# A nanobody against the helix and strand edge of a SirA family protein

The site on this SirA family protein from Ferroglobus poses a mixed chemical problem. A helix presents small alanines among long, charged lysine, glutamate and arginine side chains. Beside it runs a strand with hydrophobic side chains and exposed backbone groups. A binder has to cover the nonpolar surface while leaving the polar groups either hydrogen bonded or in water.

The target sequence is: MEADKILDLSGEVCPVTAIKTRAEFNKLREGETLKVVFTSKKSAESVAAEFRKNLVKAYVDGNKYVLILKR

The starting nanobody is: QVQLVESGGGLVQAGDSLRLSCAASGLLFFMYDLGWFRQAPGREREFVASIDYNGGKKYGTDSVKGRFAISRDNAKNTMYLQMNSLKPEDTAVYYCAAGVGLDPSGTADYWGQGTQVTVSS

Computed backbone of the complex, before any changes:
Amino acid sequence: MEADKILDLSGEVCPVTAIKTRAEFNKLREGETLKVVFTSKKSAESVAAEFRKNLVKAYVDGNKYVLILKR
Amino acid sequence: QVQLVESGGGLVQAGDSLRLSCAASGLLFFMYDLGWFRQAPGREREFVASIDYNGGKKYGTDSVKGRFAISRDNAKNTMYLQMNSLKPEDTAVYYCAAGVGLDPSGTADYWGQGTQVTVSS
Repeated sequence: MEADKILDLSGEVCPVTAIKTRAEFNKLREGETLKVVFTSKKSAESVAAEFRKNLVKAYVDGNKYVLILKR
Repeated sequence: QVQLVESGGGLVQAGDSLRLSCAASGLLFFMYDLGWFRQAPGREREFVASIDYNGGKKYGTDSVKGRFAISRDNAKNTMYLQMNSLKPEDTAVYYCAAGVGLDPSGTADYWGQGTQVTVSS
């Protein structure tokens, strides 16, 4: 799924994944989307739970976990 | 690729039970609300039951609520529908659905291909 902005967190773990996701999410304008890519399933799950209200999609792409968030 | 695959349908007699399964792949399953919908020939798709990501359940009618039970197993990426005391009016194609914010109106991100349930009198 295409998004307005992309944040690749491959190789990162909590809490860095949550900190960086919040920072990039807060930069979005209303209606903009952010694609966040993880290699850690636990990090993807934790971030998805935190951003549940803005979560559009959460899927697996090979060995990566992808969230689509919308401001 | 996200896939939802239903199984467990078939031909049964009134009063019998069936258990439907919906196996999911390609998504972070535990974050999704899940549901069962059904469609009989010539009718609109009908909400049967849903289970949200926290385990909260909804049923479409009082008749279904007393006879059907929805459940999920996040470790197996699978949702179930236990159907007891089946009646001929339960005959339909049953579809599983998944979405963030799934509701009884039938808005969902993903749909399965369906499994036929036929209940003879």

All structures here are predicted, and every effect on binding is computed from them rather than measured. Residues are numbered sequentially along each chain, without an antibody numbering scheme. Each mutant is made from the best design so far, the baseline, and compared with it.

In the starting model, CDR1 supplies most of the interface. Binder G26 and L28 pair their backbones with target V60 and A58, and binder Y32 also hydrogen bonds to the A58 backbone. Binder F30, M31 and D33 face the helix. From CDR2, Y53 leans on target R52, while V100 in CDR3 covers target L55 and V56.

## CDR1 along the strand

The L28I/M31L mutant shows reduced predicted binding to the target. In the baseline, binder L28 rests against target A58 and Y65, and M31 lies across target A48, A49, R52 and L55. Both replacements are hydrophobic but branch differently from the originals. The mutant has no reliable docked position, and this result alone cannot assign the loss to either edit.

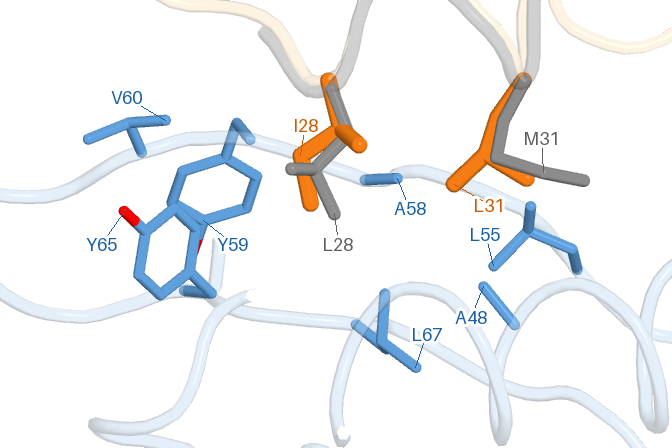
Binder edits L28I/M31L near target A48, L55, A58 and Y65, with old side chains in gray, new ones in orange and target residues in blue. Only one of the repeated predictions is pictured each time, with dashes for its possible hydrogen bonds; some don't hold up in repeat predictions, and the text doesn't count them.

The verdict on L27T is reduced predicted binding. Binder L27 only grazes target A58, Y59 and V60, so its contacts do not explain the loss, and the threonine mutant cannot be placed with confidence. Perhaps a polar, beta-branched residue disturbs the backbone between G26 and L28, which both pair with the strand.

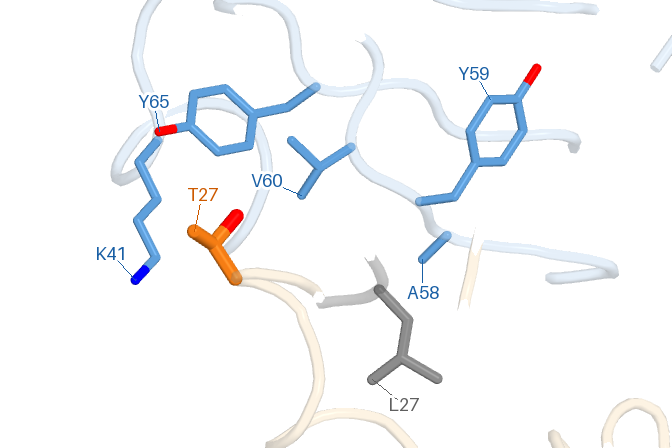
L27T, laid onto the earlier design's pose, beside target A58, Y59 and V60.

Here is the call for L28Y: predicted binding is sharply down. Leucine combines its backbone hydrogen bonding to target A58 with side-chain packing against A58 and Y65. Tyrosine gives no trustworthy complex. My inference is that its long, rigid ring is hard to accommodate while the backbone stays paired.

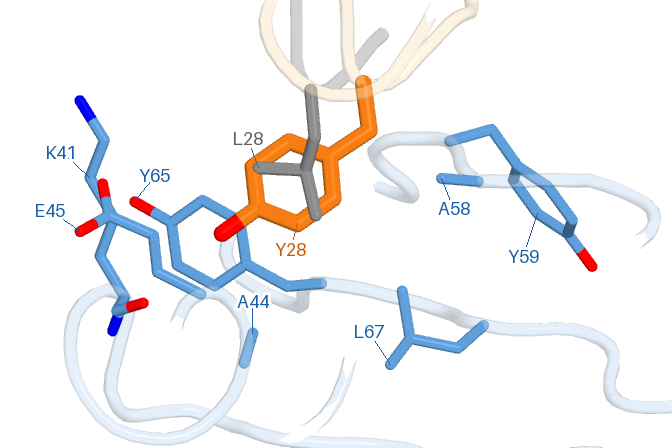
L28Y among target K41, A44, E45, A58 and Y65.

## The end of the helix and the adjoining loop

Once D33A is introduced, the modelled interaction weakens greatly. Binder D33 forms a salt bridge with target R52, whereas an alanine methyl offers the guanidinium neither charge nor a hydrogen bond acceptor. Losing a polar partner is a plausible cause, though the mutant's placement is too uncertain to confirm it.

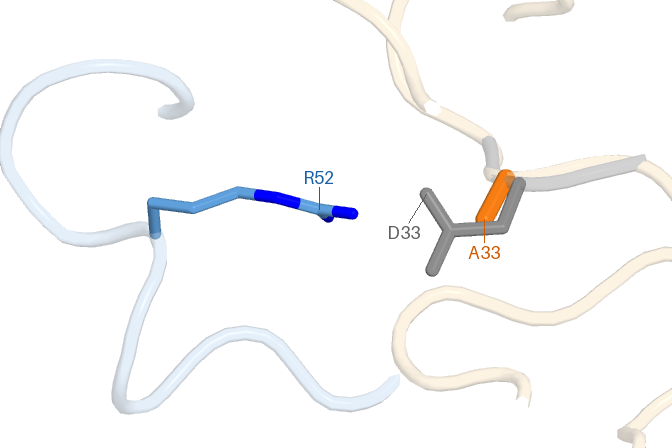
D33A opposite target R52.

The V100Q mutant shows greatly reduced predicted binding. Valine gives CDR3 a compact hydrophobic contact with target L55 and V56, where the helix leads into the strand. No convincing arrangement emerges with glutamine. Its flexible chain and polar amide probably suit this greasy patch poorly, and the starting design remains the baseline.

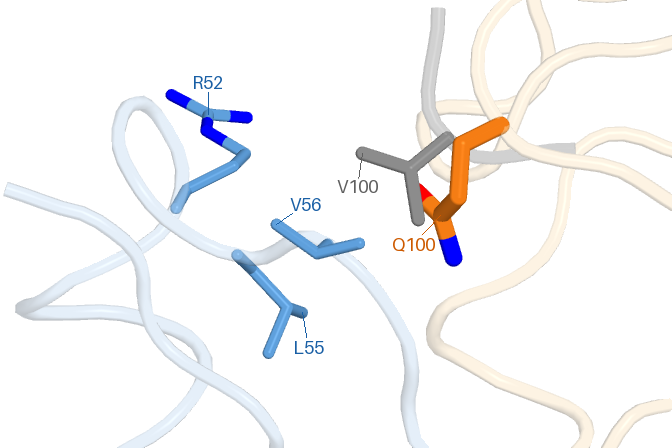
V100Q beside target R52, L55 and V56.

For G101R, the verdict is improved predicted binding. Glycine at this CDR3 position scarcely reaches target R52, but arginine hydrogen bonds to the backbone of R52, K53 and L55. Neighbouring binder V100 also gains a backbone hydrogen bond to R52. Carbonyls at the end of a helix often lack partners, and a guanidinium is well suited to cap them. That apparently outweighs the cost of bringing a positive charge close to R52. G101R is carried forward into the baseline.

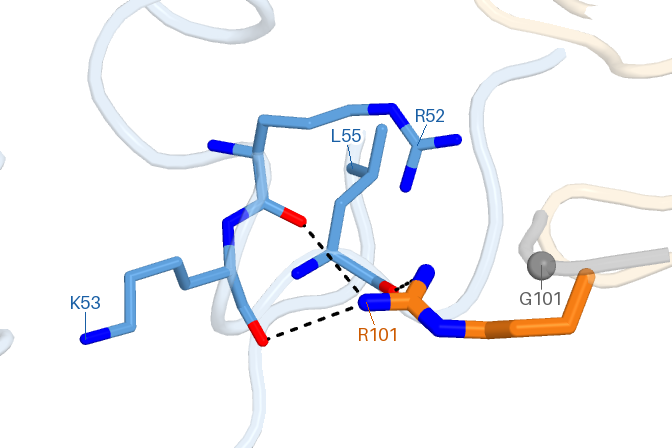
G101R with target R52, K53 and L55.

## The side chains around target A58

The call for Y32F/Y53H is that predicted binding is far down. Binder F32 still rests on target A58, but without the hydroxyl it loses the hydrogen bond to that residue's backbone. The backbone pairing of binder L28 with A58 goes too. In CDR2, H53 keeps the tyrosine's contact with target R52 and adds a hydrogen bond. I suspect the loosened strand, but the edits come together and neither is isolated.

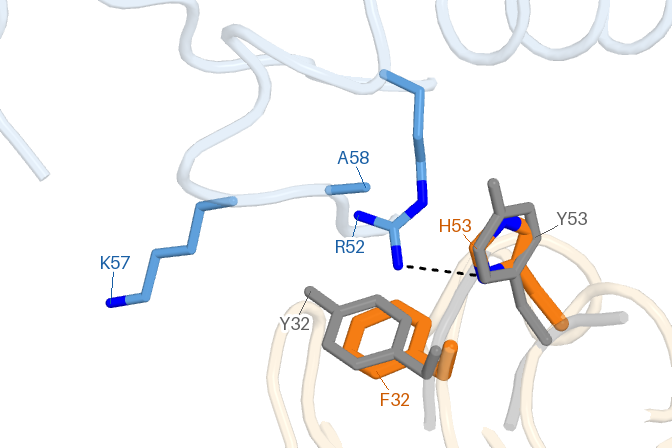
Y32F/Y53H with target R52, K57 and A58.

With L28I introduced alone, the modelled interaction persists essentially unaltered. Isoleucine preserves the backbone pairing with target A58 and the packing against A58 and Y65. It trades the contact that leucine now makes with target K41 for one with Y59. An aliphatic side chain of the same size seems to serve about equally well, and the baseline keeps L28.

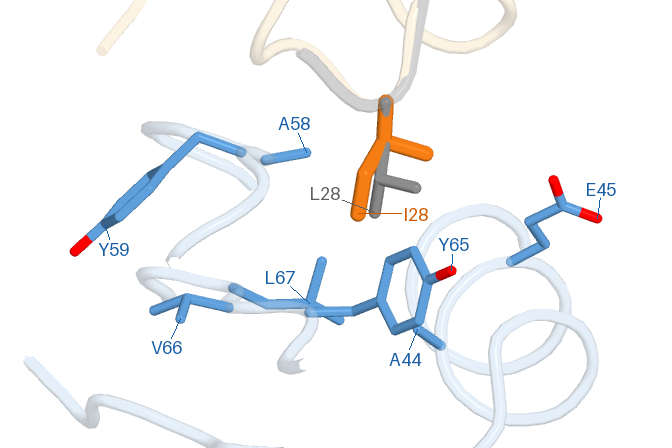
L28I near target A58, Y59 and Y65.

The L28V mutant shows weaker predicted binding. Valine retains the backbone pairing and touches target A58 and Y59, but gives up leucine's contacts with K41 and Y65. Isoleucine also loses K41 at no evident cost, so the missing contact with Y65 is the likelier explanation. Valine appears too short for this position, and tyrosine too large.

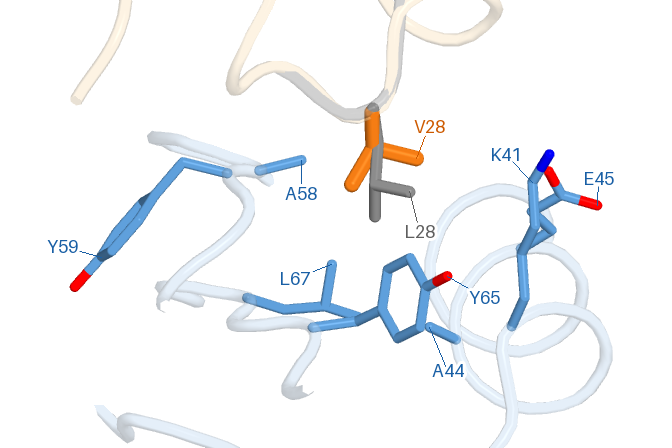
L28V near target K41, A58, Y59 and Y65.

On Y32E, the computed verdict is reduced binding. Tyrosine both covers target A58 and donates a hydrogen bond to its backbone. Glutamate, which normally cannot donate one, hardly meets A58. Binder L28 again loses its backbone pairing, and M31 comes off target A49. New contacts from binder V100 and D109 to target K57 evidently do not compensate. Both mutants lacking Y32 lose the L28 pairing, which suggests that this tyrosine helps hold CDR1 against the strand.

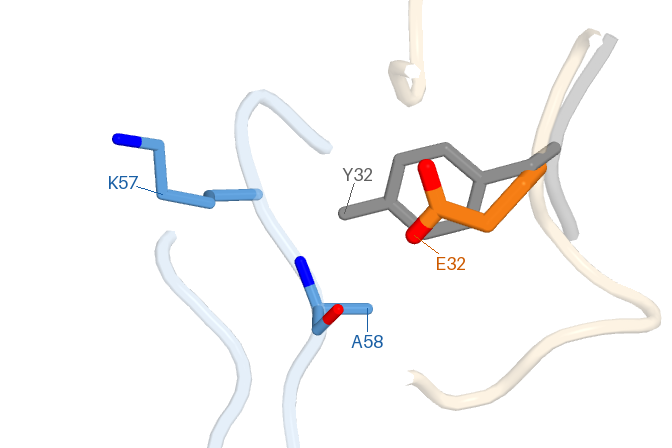
Y32E beside target K57 and A58.

## The face of the helix

Here is the call for M31Y: modelled binding is steeply down. Binder M31 stretches over target A48 and A49 to R52 and L55, and its unbranched chain can bend to follow that surface. The tyrosine mutant finds no dependable binding position. A rigid ring tipped with a hydroxyl may be a poor match for the shallow alanine patch.

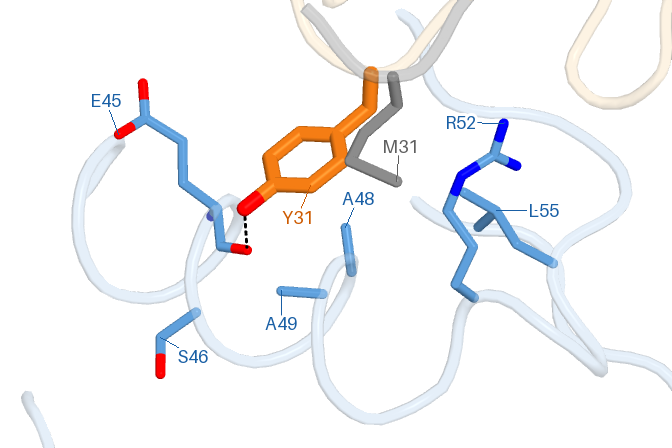
M31Y facing target A48, A49, R52 and L55.

Once M31W is in place, the predicted interaction weakens. Tryptophan touches the same target residues as methionine, A48, A49, R52 and L55, so bulk alone does not prevent docking. However, neighbouring binder F30 loses its contact with target E45. The indole may fit only by shifting the loop, although the contacts leave the cause uncertain.

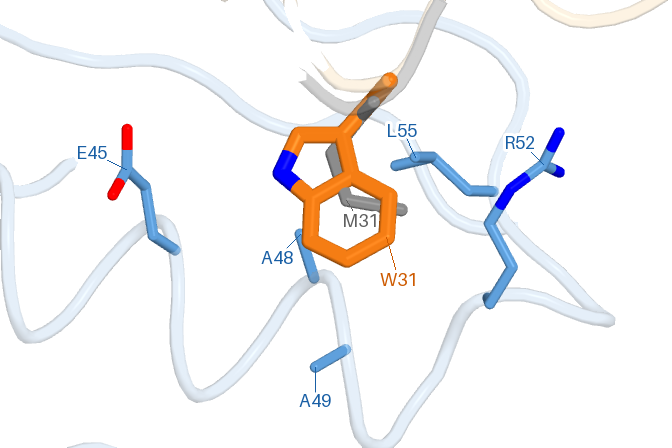
M31W with target E45, A48, A49, R52 and L55.

The M31L mutant shows reduced binding in the prediction. Leucine keeps only target A48 from methionine's packing partners, and added contacts from binder L28 to target Y59 and V60 do not make up for it. Its shorter, forked chain probably follows the helix less well. Since L28I alone is about neutral, M31L is also the likelier cause of the L28I/M31L loss, though that mutant has a different baseline.

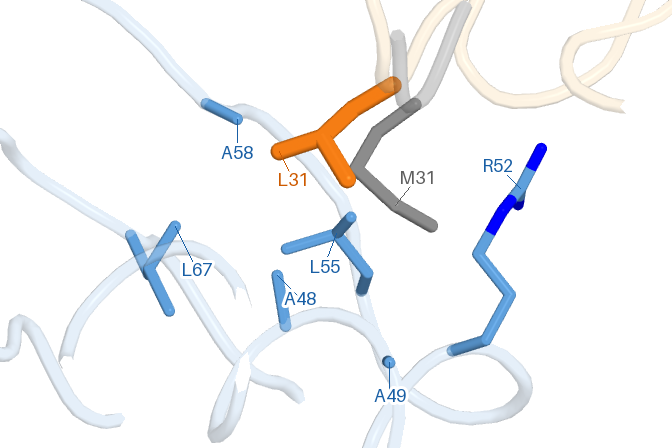
M31L near target A48, A49, R52 and L55.

The verdict on D33N/N54R is improved computed binding. Binder position 33 gives up its salt bridge, and the asparagine only brushes target R52. Binder position 54, in CDR2, has no persistent target contact before or after. Elsewhere, the backbone of binder M31 gains a hydrogen bond to R52, while R101 loses its bond to the R52 backbone.

These contacts do not clearly explain the gain, and neither edit can take the credit alone. The salt bridge is dispensable in this setting, so the trouble with D33A may lie in losing a polar group of the right size. Both edits join G101R in the baseline.

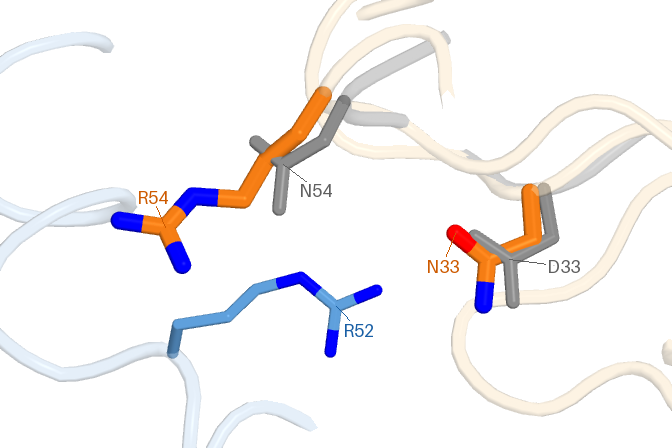
Binder edits D33N/N54R with target R52.

For M31L on this new baseline, the call is that predicted binding is down. The backbone hydrogen bond from position 31 to target R52 survives, but the side chain again keeps A48 and loses A49, R52 and L55. The same pattern in a different background suggests that leucine's shape is the difficulty. Methionine stays.

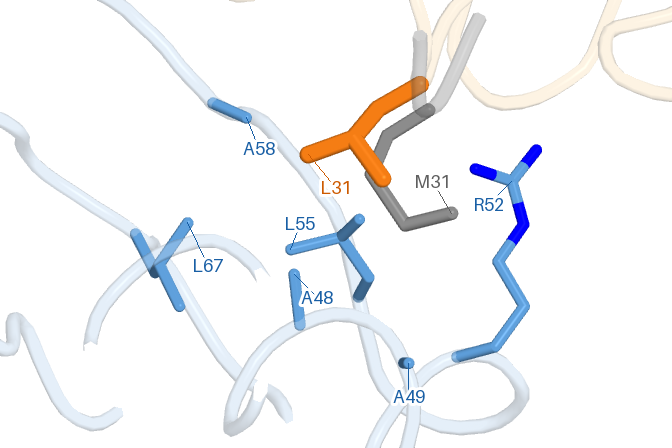
M31L in the D33N/N54R/G101R background, near target A48, A49, R52 and L55.

Once F30S is introduced, the modelled interaction strengthens greatly. Binder F30 lays a nonpolar ring against target E45, whereas serine gives that glutamate a hydrogen bond. Binder L28 gains packing against target K41, A44 and E45, and R101 no longer holds its charge close to target R52. Binder M31 gives up side-chain contact with R52 and L55. I infer that the small hydroxyl suits the carboxylate better and lets CDR1 settle differently against the helix. F30S is kept.

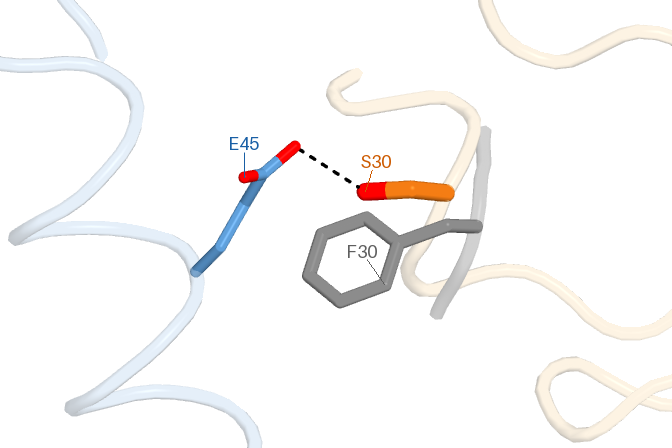
F30S beside target E45.

## The whole interface

The best design overall is F30S/D33N/N54R/G101R. It is predicted to bind far better than the starting nanobody, and its interface is modelled with confidence.

Its sequence is: QVQLVESGGGLVQAGDSLRLSCAASGLLFSMYNLGWFRQAPGREREFVASIDYRGGKKYGTDSVKGRFAISRDNAKNTMYLQMNSLKPEDTAVYYCAAGVRLDPSGTADYWGQGTQVTVSS

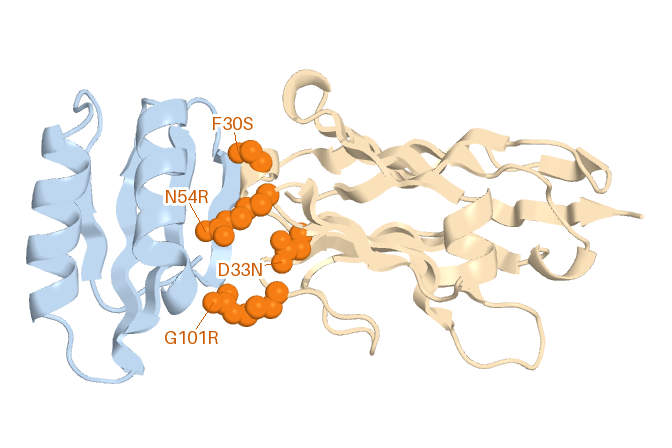
The final complex, with the target in pale blue, the binder in pale orange and side chains that differ from the start as orange spheres.

Along the target's strand, the predictions favor backbone pairing from binder G26 and L28 to V60 and A58, supported by a tyrosine at binder position 32. Position 28 does best with an aliphatic side chain long enough to reach target Y65, either leucine or isoleucine. Valine or tyrosine at 28, threonine at 27 and glutamate at 32 are all disfavored.

On the helix, they favor a small hydrogen bond donor at binder position 30, facing target E45. At position 31 they prefer flexible methionine, which finally lies against target E45 and A48, over leucine, tyrosine or tryptophan.

At the end of the helix, they favor polar partners around target R52, with no need for a salt bridge. In the final model, binder N33 and the backbones of M31 and V100 hydrogen bond to it, while Y53 rests against it. Binder R101 bonds to the backbone of target R52, K53 and L55, and V100 keeps a compact hydrophobic contact with L55. Binder R54 has no demonstrated role of its own. The predictions argue against alanine at 33 and glutamine at 100, and for a long hydrogen bond donor at 101 that can reach the target's exposed backbone.